# Side-chain swaps in a minibinder against a beta/gamma crystallin domain protein

The target is the Streptomyces killer toxin-like beta/gamma crystallin domain-containing protein from Micromonospora.

Target sequence: MGVNAILKKAAIGVAAAATLTAGTVVATAGPAAAAMGQGRVQLCSQGNYWSYLEYTGTYLSSYRVAPGSCGKWDIPAGTYQIEVRGMFNTSSSTFWMGSFAASASSNPGWKVYTRGTTANGGQDAWWYATQS

Starting binder: QVVFEARNNPESMQFQIEQNERFAARVEEAGIENEDAREYRALIEELQELLAEIREAGGAEARALKREFREVAEEASEKLQILYREIQAQ

The two are predicted to dock like this:
Amino acid sequence: MGVNAILKKAAIGVAAAATLTAGTVVATAGPAAAAMGQGRVQLCSQGNYWSYLEYTGTYLSSYRVAPGSCGKWDIPAGTYQIEVRGMFNTSSSTFWMGSFAASASSNPGWKVYTRGTTANGGQDAWWYATQS
Amino acid sequence: QVVFEARNNPESMQFQIEQNERFAARVEEAGIENEDAREYRALIEELQELLAEIREAGGAEARALKREFREVAEEASEKLQILYREIQAQ
Repeated sequence: MGVNAILKKAAIGVAAAATLTAGTVVATAGPAAAAMGQGRVQLCSQGNYWSYLEYTGTYLSSYRVAPGSCGKWDIPAGTYQIEVRGMFNTSSSTFWMGSFAASASSNPGWKVYTRGTTANGGQDAWWYATQS
Repeated sequence: QVVFEARNNPESMQFQIEQNERFAARVEEAGIENEDAREYRALIEELQELLAEIREAGGAEARALKREFREVAEEASEKLQILYREIQAQ
């Protein structure tokens, strides 16, 4: 059962014709780095909080990664998405930050970077991921 | 190459919606037309509505709507898990 909208909202028909936004490919020009091997994932916690991954399709999660640190692991067999979570600094609570499709077949593997802070109930936390 | 970015801003939210729309198309291609599929599409519509509201809101209202967006997106991820298992069972 989904989260019920708190307020009844007028149906806003999003035009099905996608307004073609000419996708500007913004090449984020960073230093060339070695690609992660097939089926591997690296998580670097670059915010002020611990973060970790959950592997949807399994009962597994990664070890928690402290601020300023990275961890690397094989993506477990059976994984079909990776969920990114942060940990609050002042309680035992965690917060979901998002998910993306990934598996032991991902080639190249994934690098995930968590950023920002736990302020505003985790809303100031964010992340990005690259296949490399 | 940045493949995915999930910031708490409208562009990232739009990208998240598009990811779910692509998966919904996979569900349709698999011929799955059950309550889980209908609920999943409803969650995507809710995300679209929330994003439209977020673009118009400011301050505390925008923060509250963004929190709601994340909650609905998490529920969509859970429904995706269920539907993916149904696709694999075929």

All structures and outcomes here are computed, and nothing has been measured at the bench.

## 1. R7M

The loop swap R7M scores below the starting design, which serves as the baseline. Binder Arg7 lies against target Trp126, whereas the methionine variant has no reliable placement on the target. Methionine keeps a long chain but lacks the flat, charged tip that may suit a tryptophan ring.

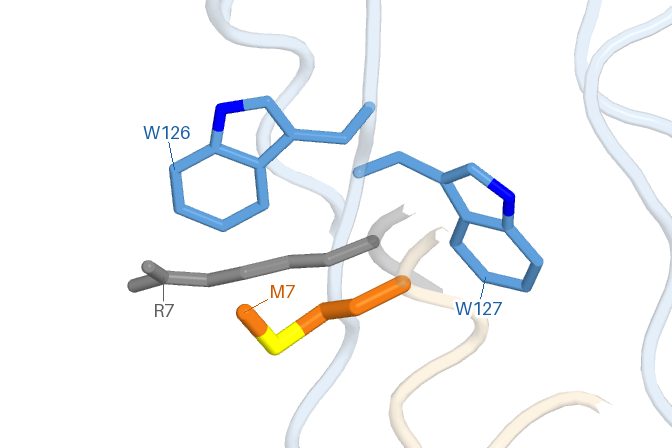
R7M near target Trp126 and Trp127, with the old side chain gray, the new one orange and target residues blue. The close-ups each come from a single predicted structure, whose polar contacts are dashed; only those that persist from model to model count as bonds in the text.

## 2. E74V

With E74V in helix 3, the variant scores below the baseline. Binder Glu74 forms a salt bridge with target Arg85 and rests on target Trp96. Valine cannot pair with a charge, which may explain why, in this background, no convincing binding geometry emerges.

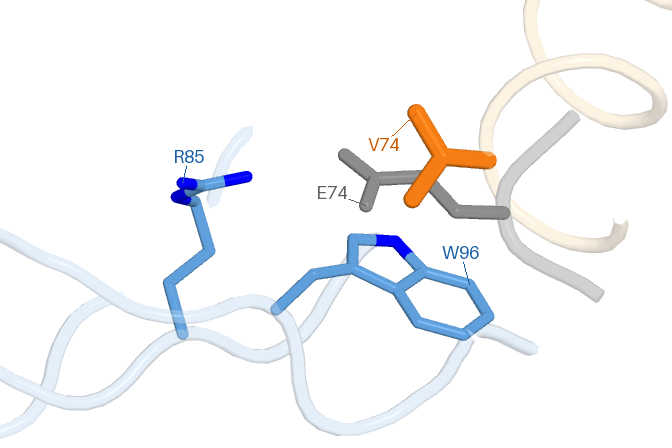
E74V beside target Arg85 and Trp96.

## 3. E46N

E46N, in helix 2, scores about level with the baseline and is not kept. The binder shifts, but neither side chain makes lasting contact with the target, so this charge seems to matter little.

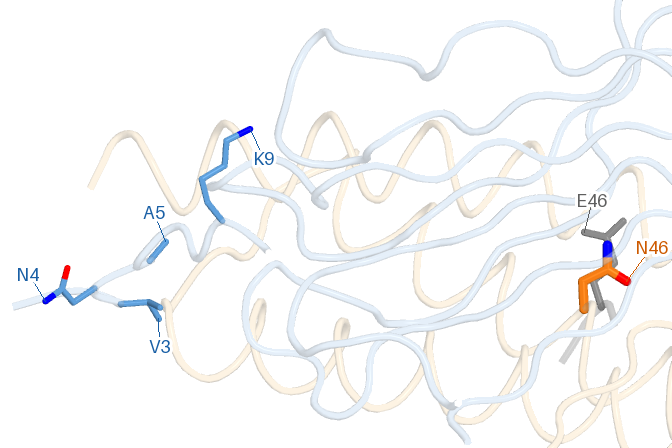
E46N with target Val3, Asn4, Ala5 and Lys9.

## 4. S77Y and L80H

Together, the helix 3 swaps S77Y and L80H score below the baseline. Binder Ser77 hydrogen-bonds to target Gln81 and Ser99 and touches Trp96, while binder Leu80 grazes target Tyr80 and Gln81. The variant's placement is uncertain. Tyrosine may crowd the serine's polar site, though the histidine could also be responsible.

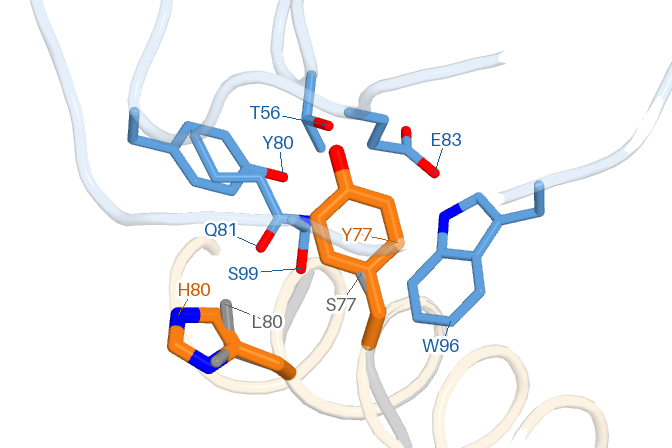
S77Y and L80H overlaid on the earlier pose, with target Tyr80, Gln81, Trp96 and Ser99.

## 5. Q81L

Further along helix 3, Q81L scores below the baseline. Binder Gln81 sits against target Thr56, and the leucine variant cannot be placed with confidence. Leucine is similar in size, so the missing polar amide is a plausible cause.

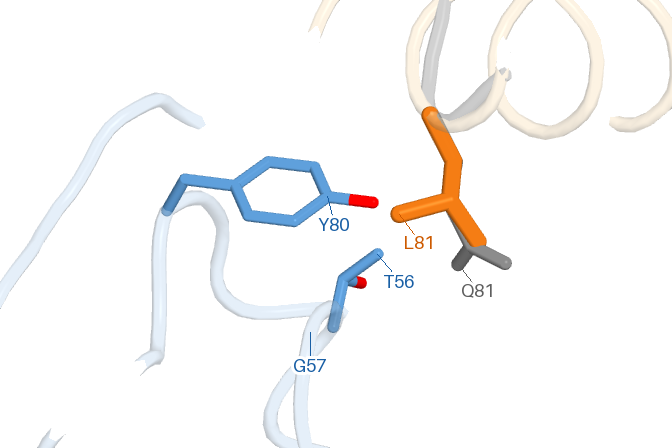
Q81L overlaid on the earlier pose, near target Thr56, Gly57 and Tyr80.

## 6. E68R

Reversing a helix 3 charge with E68R scores roughly even with the baseline, which stays. Binder Glu68 only brushes target Lys9, and arginine finds no steady partner. The binder shifts, adding hydrogen bonds from its Ser77 to target Glu83 and its Arg85 to target Tyr59, without evident benefit.

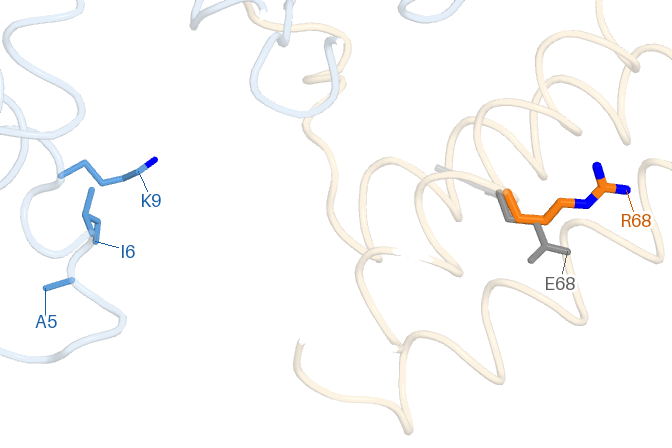
E68R near target Ala5, Ile6 and Lys9.

## 7. R67A and E74V

The helix 3 pair R67A and E74V scores far above the baseline and replaces it. Binder Arg67 leaned on target Gln123, which alanine hardly reaches. Binder Val74 gives up the salt bridge but stays on target Trp96, a suitable nonpolar partner.

The binder repositions: its Gln16 gains contact with target Trp96 and a hydrogen bond to the Ser99 backbone, while its Asn8 and Arg70 lose bonds to the backbone of target Gln123 and Ala125. Since E74V alone scores below the start, the gain seems to need R67A, perhaps to allow this movement. Whether R67A would suffice is untested.

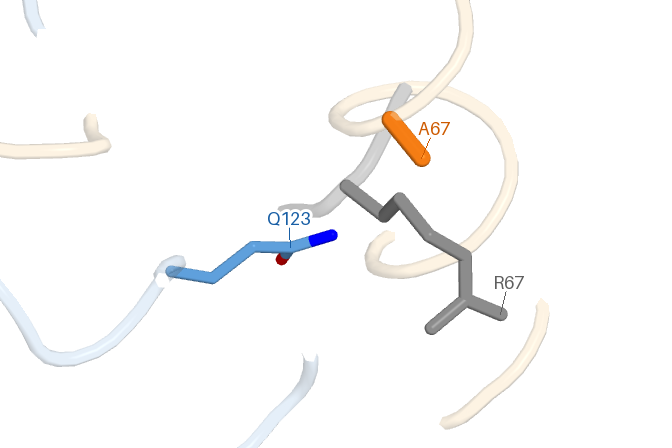
R67A beside target Gln123.

## 8. R63L

R63L, in helix 3, scores above the baseline and is carried forward. Like arginine, binder Leu63 touches target Asn120 and hydrogen-bonds through its backbone to target Gln123. It also nestles against Gln123, suggesting that a compact nonpolar side chain fits this target loop better.

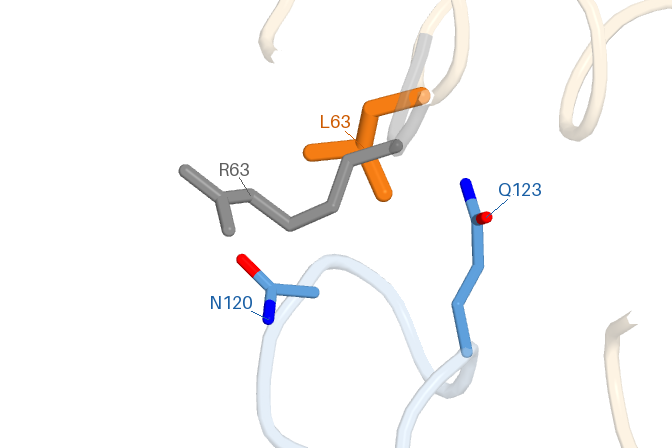
R63L with target Asn120 and Gln123.

## 9. Q81D

The Q81D variant scores far below the baseline. Binder Gln81 now lies against target Thr56, Gly57 and Tyr59 and hydrogen-bonds to the backbone of Gly57 and Thr58. Aspartate yields no dependable complex, probably because it is shorter, charged and unable to donate hydrogen bonds.

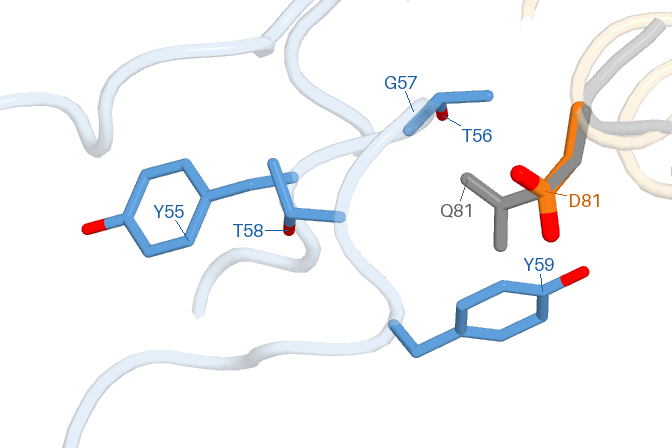
Q81D overlaid on the earlier pose, beside target Tyr55 through Tyr59.

## 10. F23G and K66S

Combining F23G in helix 1 with K66S in helix 3 scores far below the baseline. Glycine removes binder Phe23's contact with target Tyr80, while binder position 66 skims target Gln123 either way. Binder Gln81 also loses contact with target Gly57 and Tyr59. Losing the ring and loosening the helix are likely causes, but neither swap is tested alone.

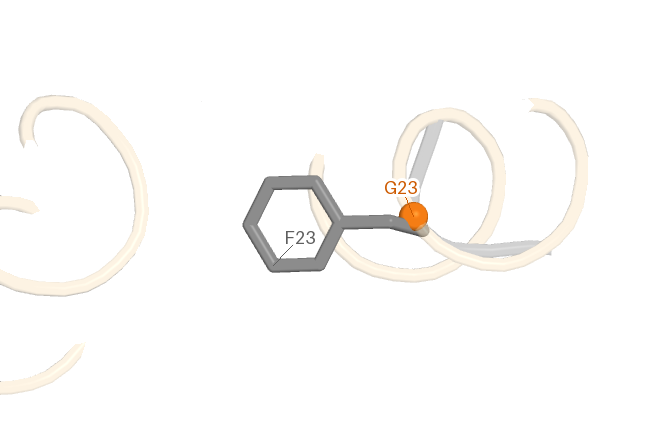
F23G with the old binder overlaid on the new pose and no target residue near enough to draw.

## 11. R7L

R7L scores far below the baseline. Binder Leu7 meets target Trp96 and Met97 instead of Trp126. The adjoining binder strand rearranges, gaining some contacts but losing the backbone hydrogen bond between its Phe4 and target Ala129. Taken with R7M, this suggests that arginine helps keep the strand aligned.

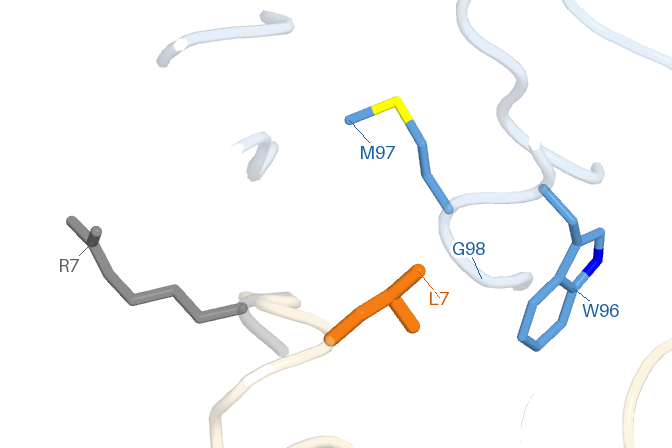
R7L near target Trp96, Met97 and Gly98, with the old binder overlaid on the new pose.

## 12. Q19E and Q81L

With Q19E in helix 1 and Q81L in helix 3, the variant scores far below the baseline. Both binder glutamines hydrogen-bond to target backbone, Gln19 at Ser99 and Ala101, and Gln81 at Gly57 and Thr58. Neither new side chain can donate such bonds, which may be why no reliable arrangement appears. The share due to Q19E is unknown.

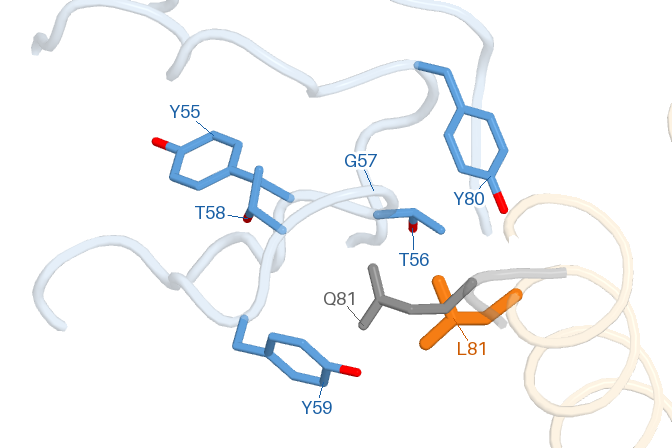
Q81L with target Tyr55 through Tyr59 and Tyr80.

## 13. Q19V and F23Y

Q19V and F23Y, both in helix 1, score far below the baseline. Valine cannot reproduce binder Gln19's bonds to the target backbone, and tyrosine adds a hydroxyl to the ring that meets target Tyr80. Either could account for the variant's uncertain placement.

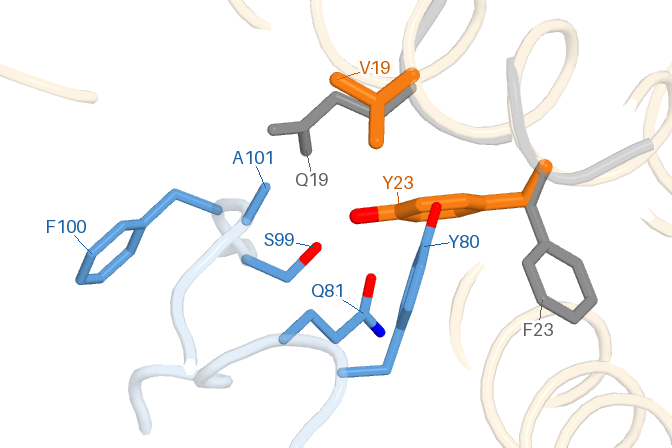
F23Y and Q19V overlaid on the earlier pose, with target Tyr80, Ser99 and Ala101.

## 14. R26P

Introducing R26P into helix 1 scores far below the baseline. Binder Arg26 rests on target Tyr80, and the proline variant has no well-defined complex. Proline lacks the backbone hydrogen a helix needs, so it may distort the fold as well as remove the contact.

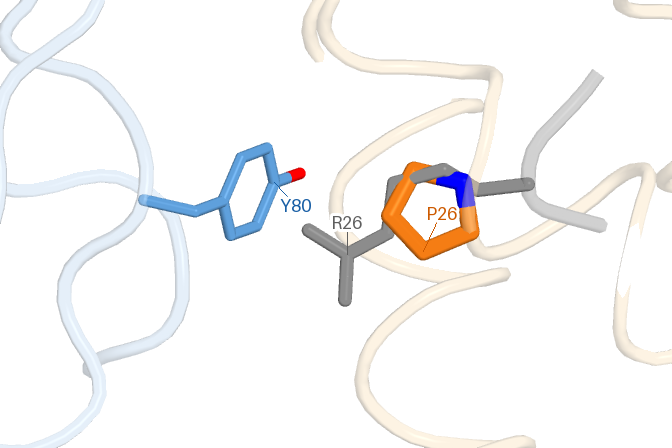
R26P beside target Tyr80.

## 15. F4I

The strand swap F4I scores above the baseline and is kept. Binder Ile4 retains phenylalanine's contact with target Trp127 and backbone pairing with Ala129, and also reaches target Phe100 and Trp110. Binder Phe15 now meets target Phe100 too. Isoleucine favors strands, and its branched shape may fit better among these rings.

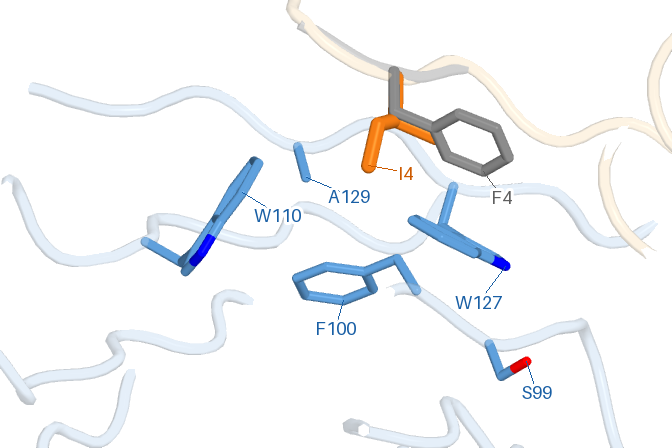
F4I among target Phe100, Trp110, Trp127 and Ala129.

## 16. S77H

S77H scores below the baseline. Binder Ser77 hydrogen-bonds to target Gln81 and Glu83, whereas histidine bonds to target Thr56 and Glu83 and touches Trp96. Meanwhile, binder Phe15 leaves target Phe100, and binder Gln16 leaves target Trp96 and Gly98. The larger side chain may gain local contact at the expense of helix 1.

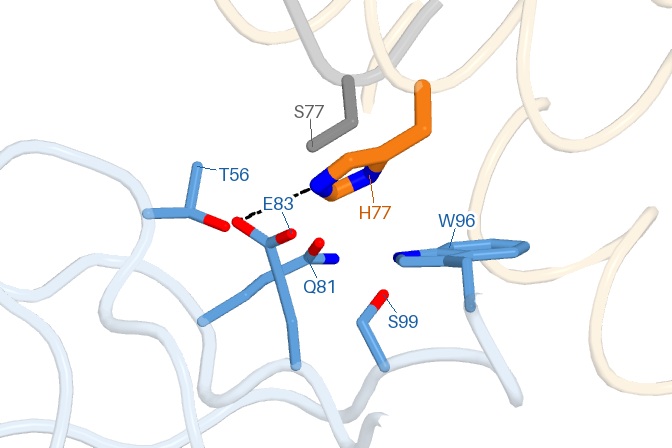
S77H with target Thr56, Gln81, Glu83 and Trp96.

## 17. Q19V and R70V

Pairing Q19V with the helix 3 swap R70V scores far below the baseline. Binder Arg70 lies on target Trp96 and hydrogen-bonds to the backbone of Trp96 and Gly122. Valine scarcely reaches that tryptophan, and the binder shifts. Binder Gln19 makes only glancing contact in this baseline, which points toward R70V, though both variants containing Q19V fare badly.

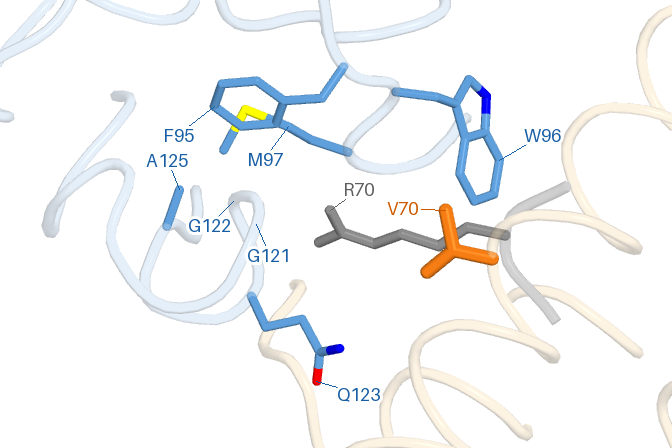
R70V near target Trp96, Gly122 and Gln123.

## 18. R26F and R70W

The variant carrying R26F and R70W scores below the baseline. Binder Phe26 loses arginine's contact with target Tyr80. Binder Trp70 stays against target Trp96 but lacks arginine's bonds to the target backbone, and the binder moves. Either loss may contribute.

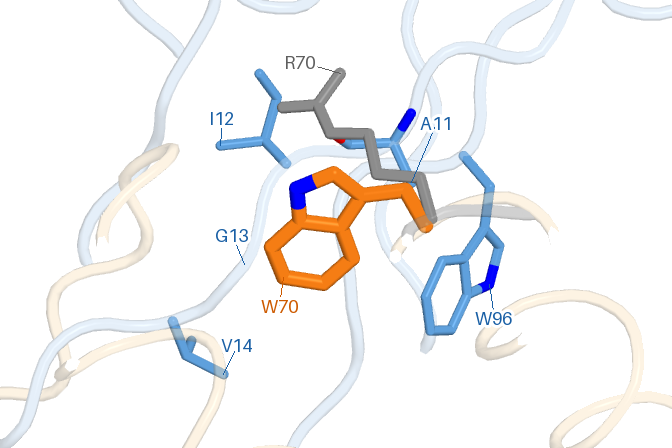
R70W with target Trp96 and Ala11 through Val14, the old binder overlaid on the new pose.

## The final design and what the target favors

The best design is variant 15, which carries F4I, R63L, R67A and E74V. It scores far above the start, and its interface is predicted with confidence.

Final binder: QVVIEARNNPESMQFQIEQNERFAARVEEAGIENEDAREYRALIEELQELLAEIREAGGAEALALKAEFREVAVEASEKLQILYREIQAQ

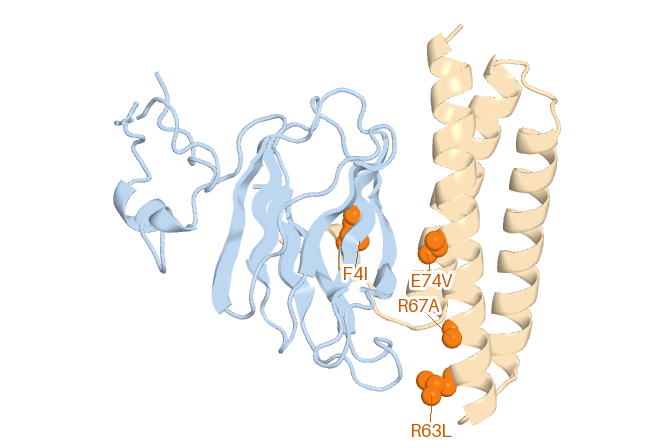
The final complex, with the target pale blue, the binder pale orange and side chains changed from the start as orange spheres.

The predictions favor a binder strand that pairs with the backbone of target Trp127 and Ala129. Binder position 4 suits a branched hydrophobe, isoleucine, among the target's aromatic rings, and position 7 suits arginine against target Trp126.

Along helix 3, they favor binder Leu63 against target Asn120 and Gln123, and small Ala67 together with nonpolar Val74, the latter on target Trp96. Other sites appear to need hydrogen bonding: long binder Arg70 to the backbone of target Trp96 and Gly122, small binder Ser77 to target Gln81 and Glu83, and the amide of binder Gln81 to the backbone of target Gly57 and Thr58.

In helix 1, binder Phe15 meets target Phe100, binder Gln16 bonds to target Ser99, and binder Phe23 and Arg26 cover target Tyr80. Keeping binder Gln19, Phe23 and Arg70 looks prudent, although each is changed only in paired swaps.

For predicted binding, avoid nonpolar replacements at binder position 7, bulk at 77, leucine or aspartate at 81, E74V on its own, and helix-breaking residues in helix 1.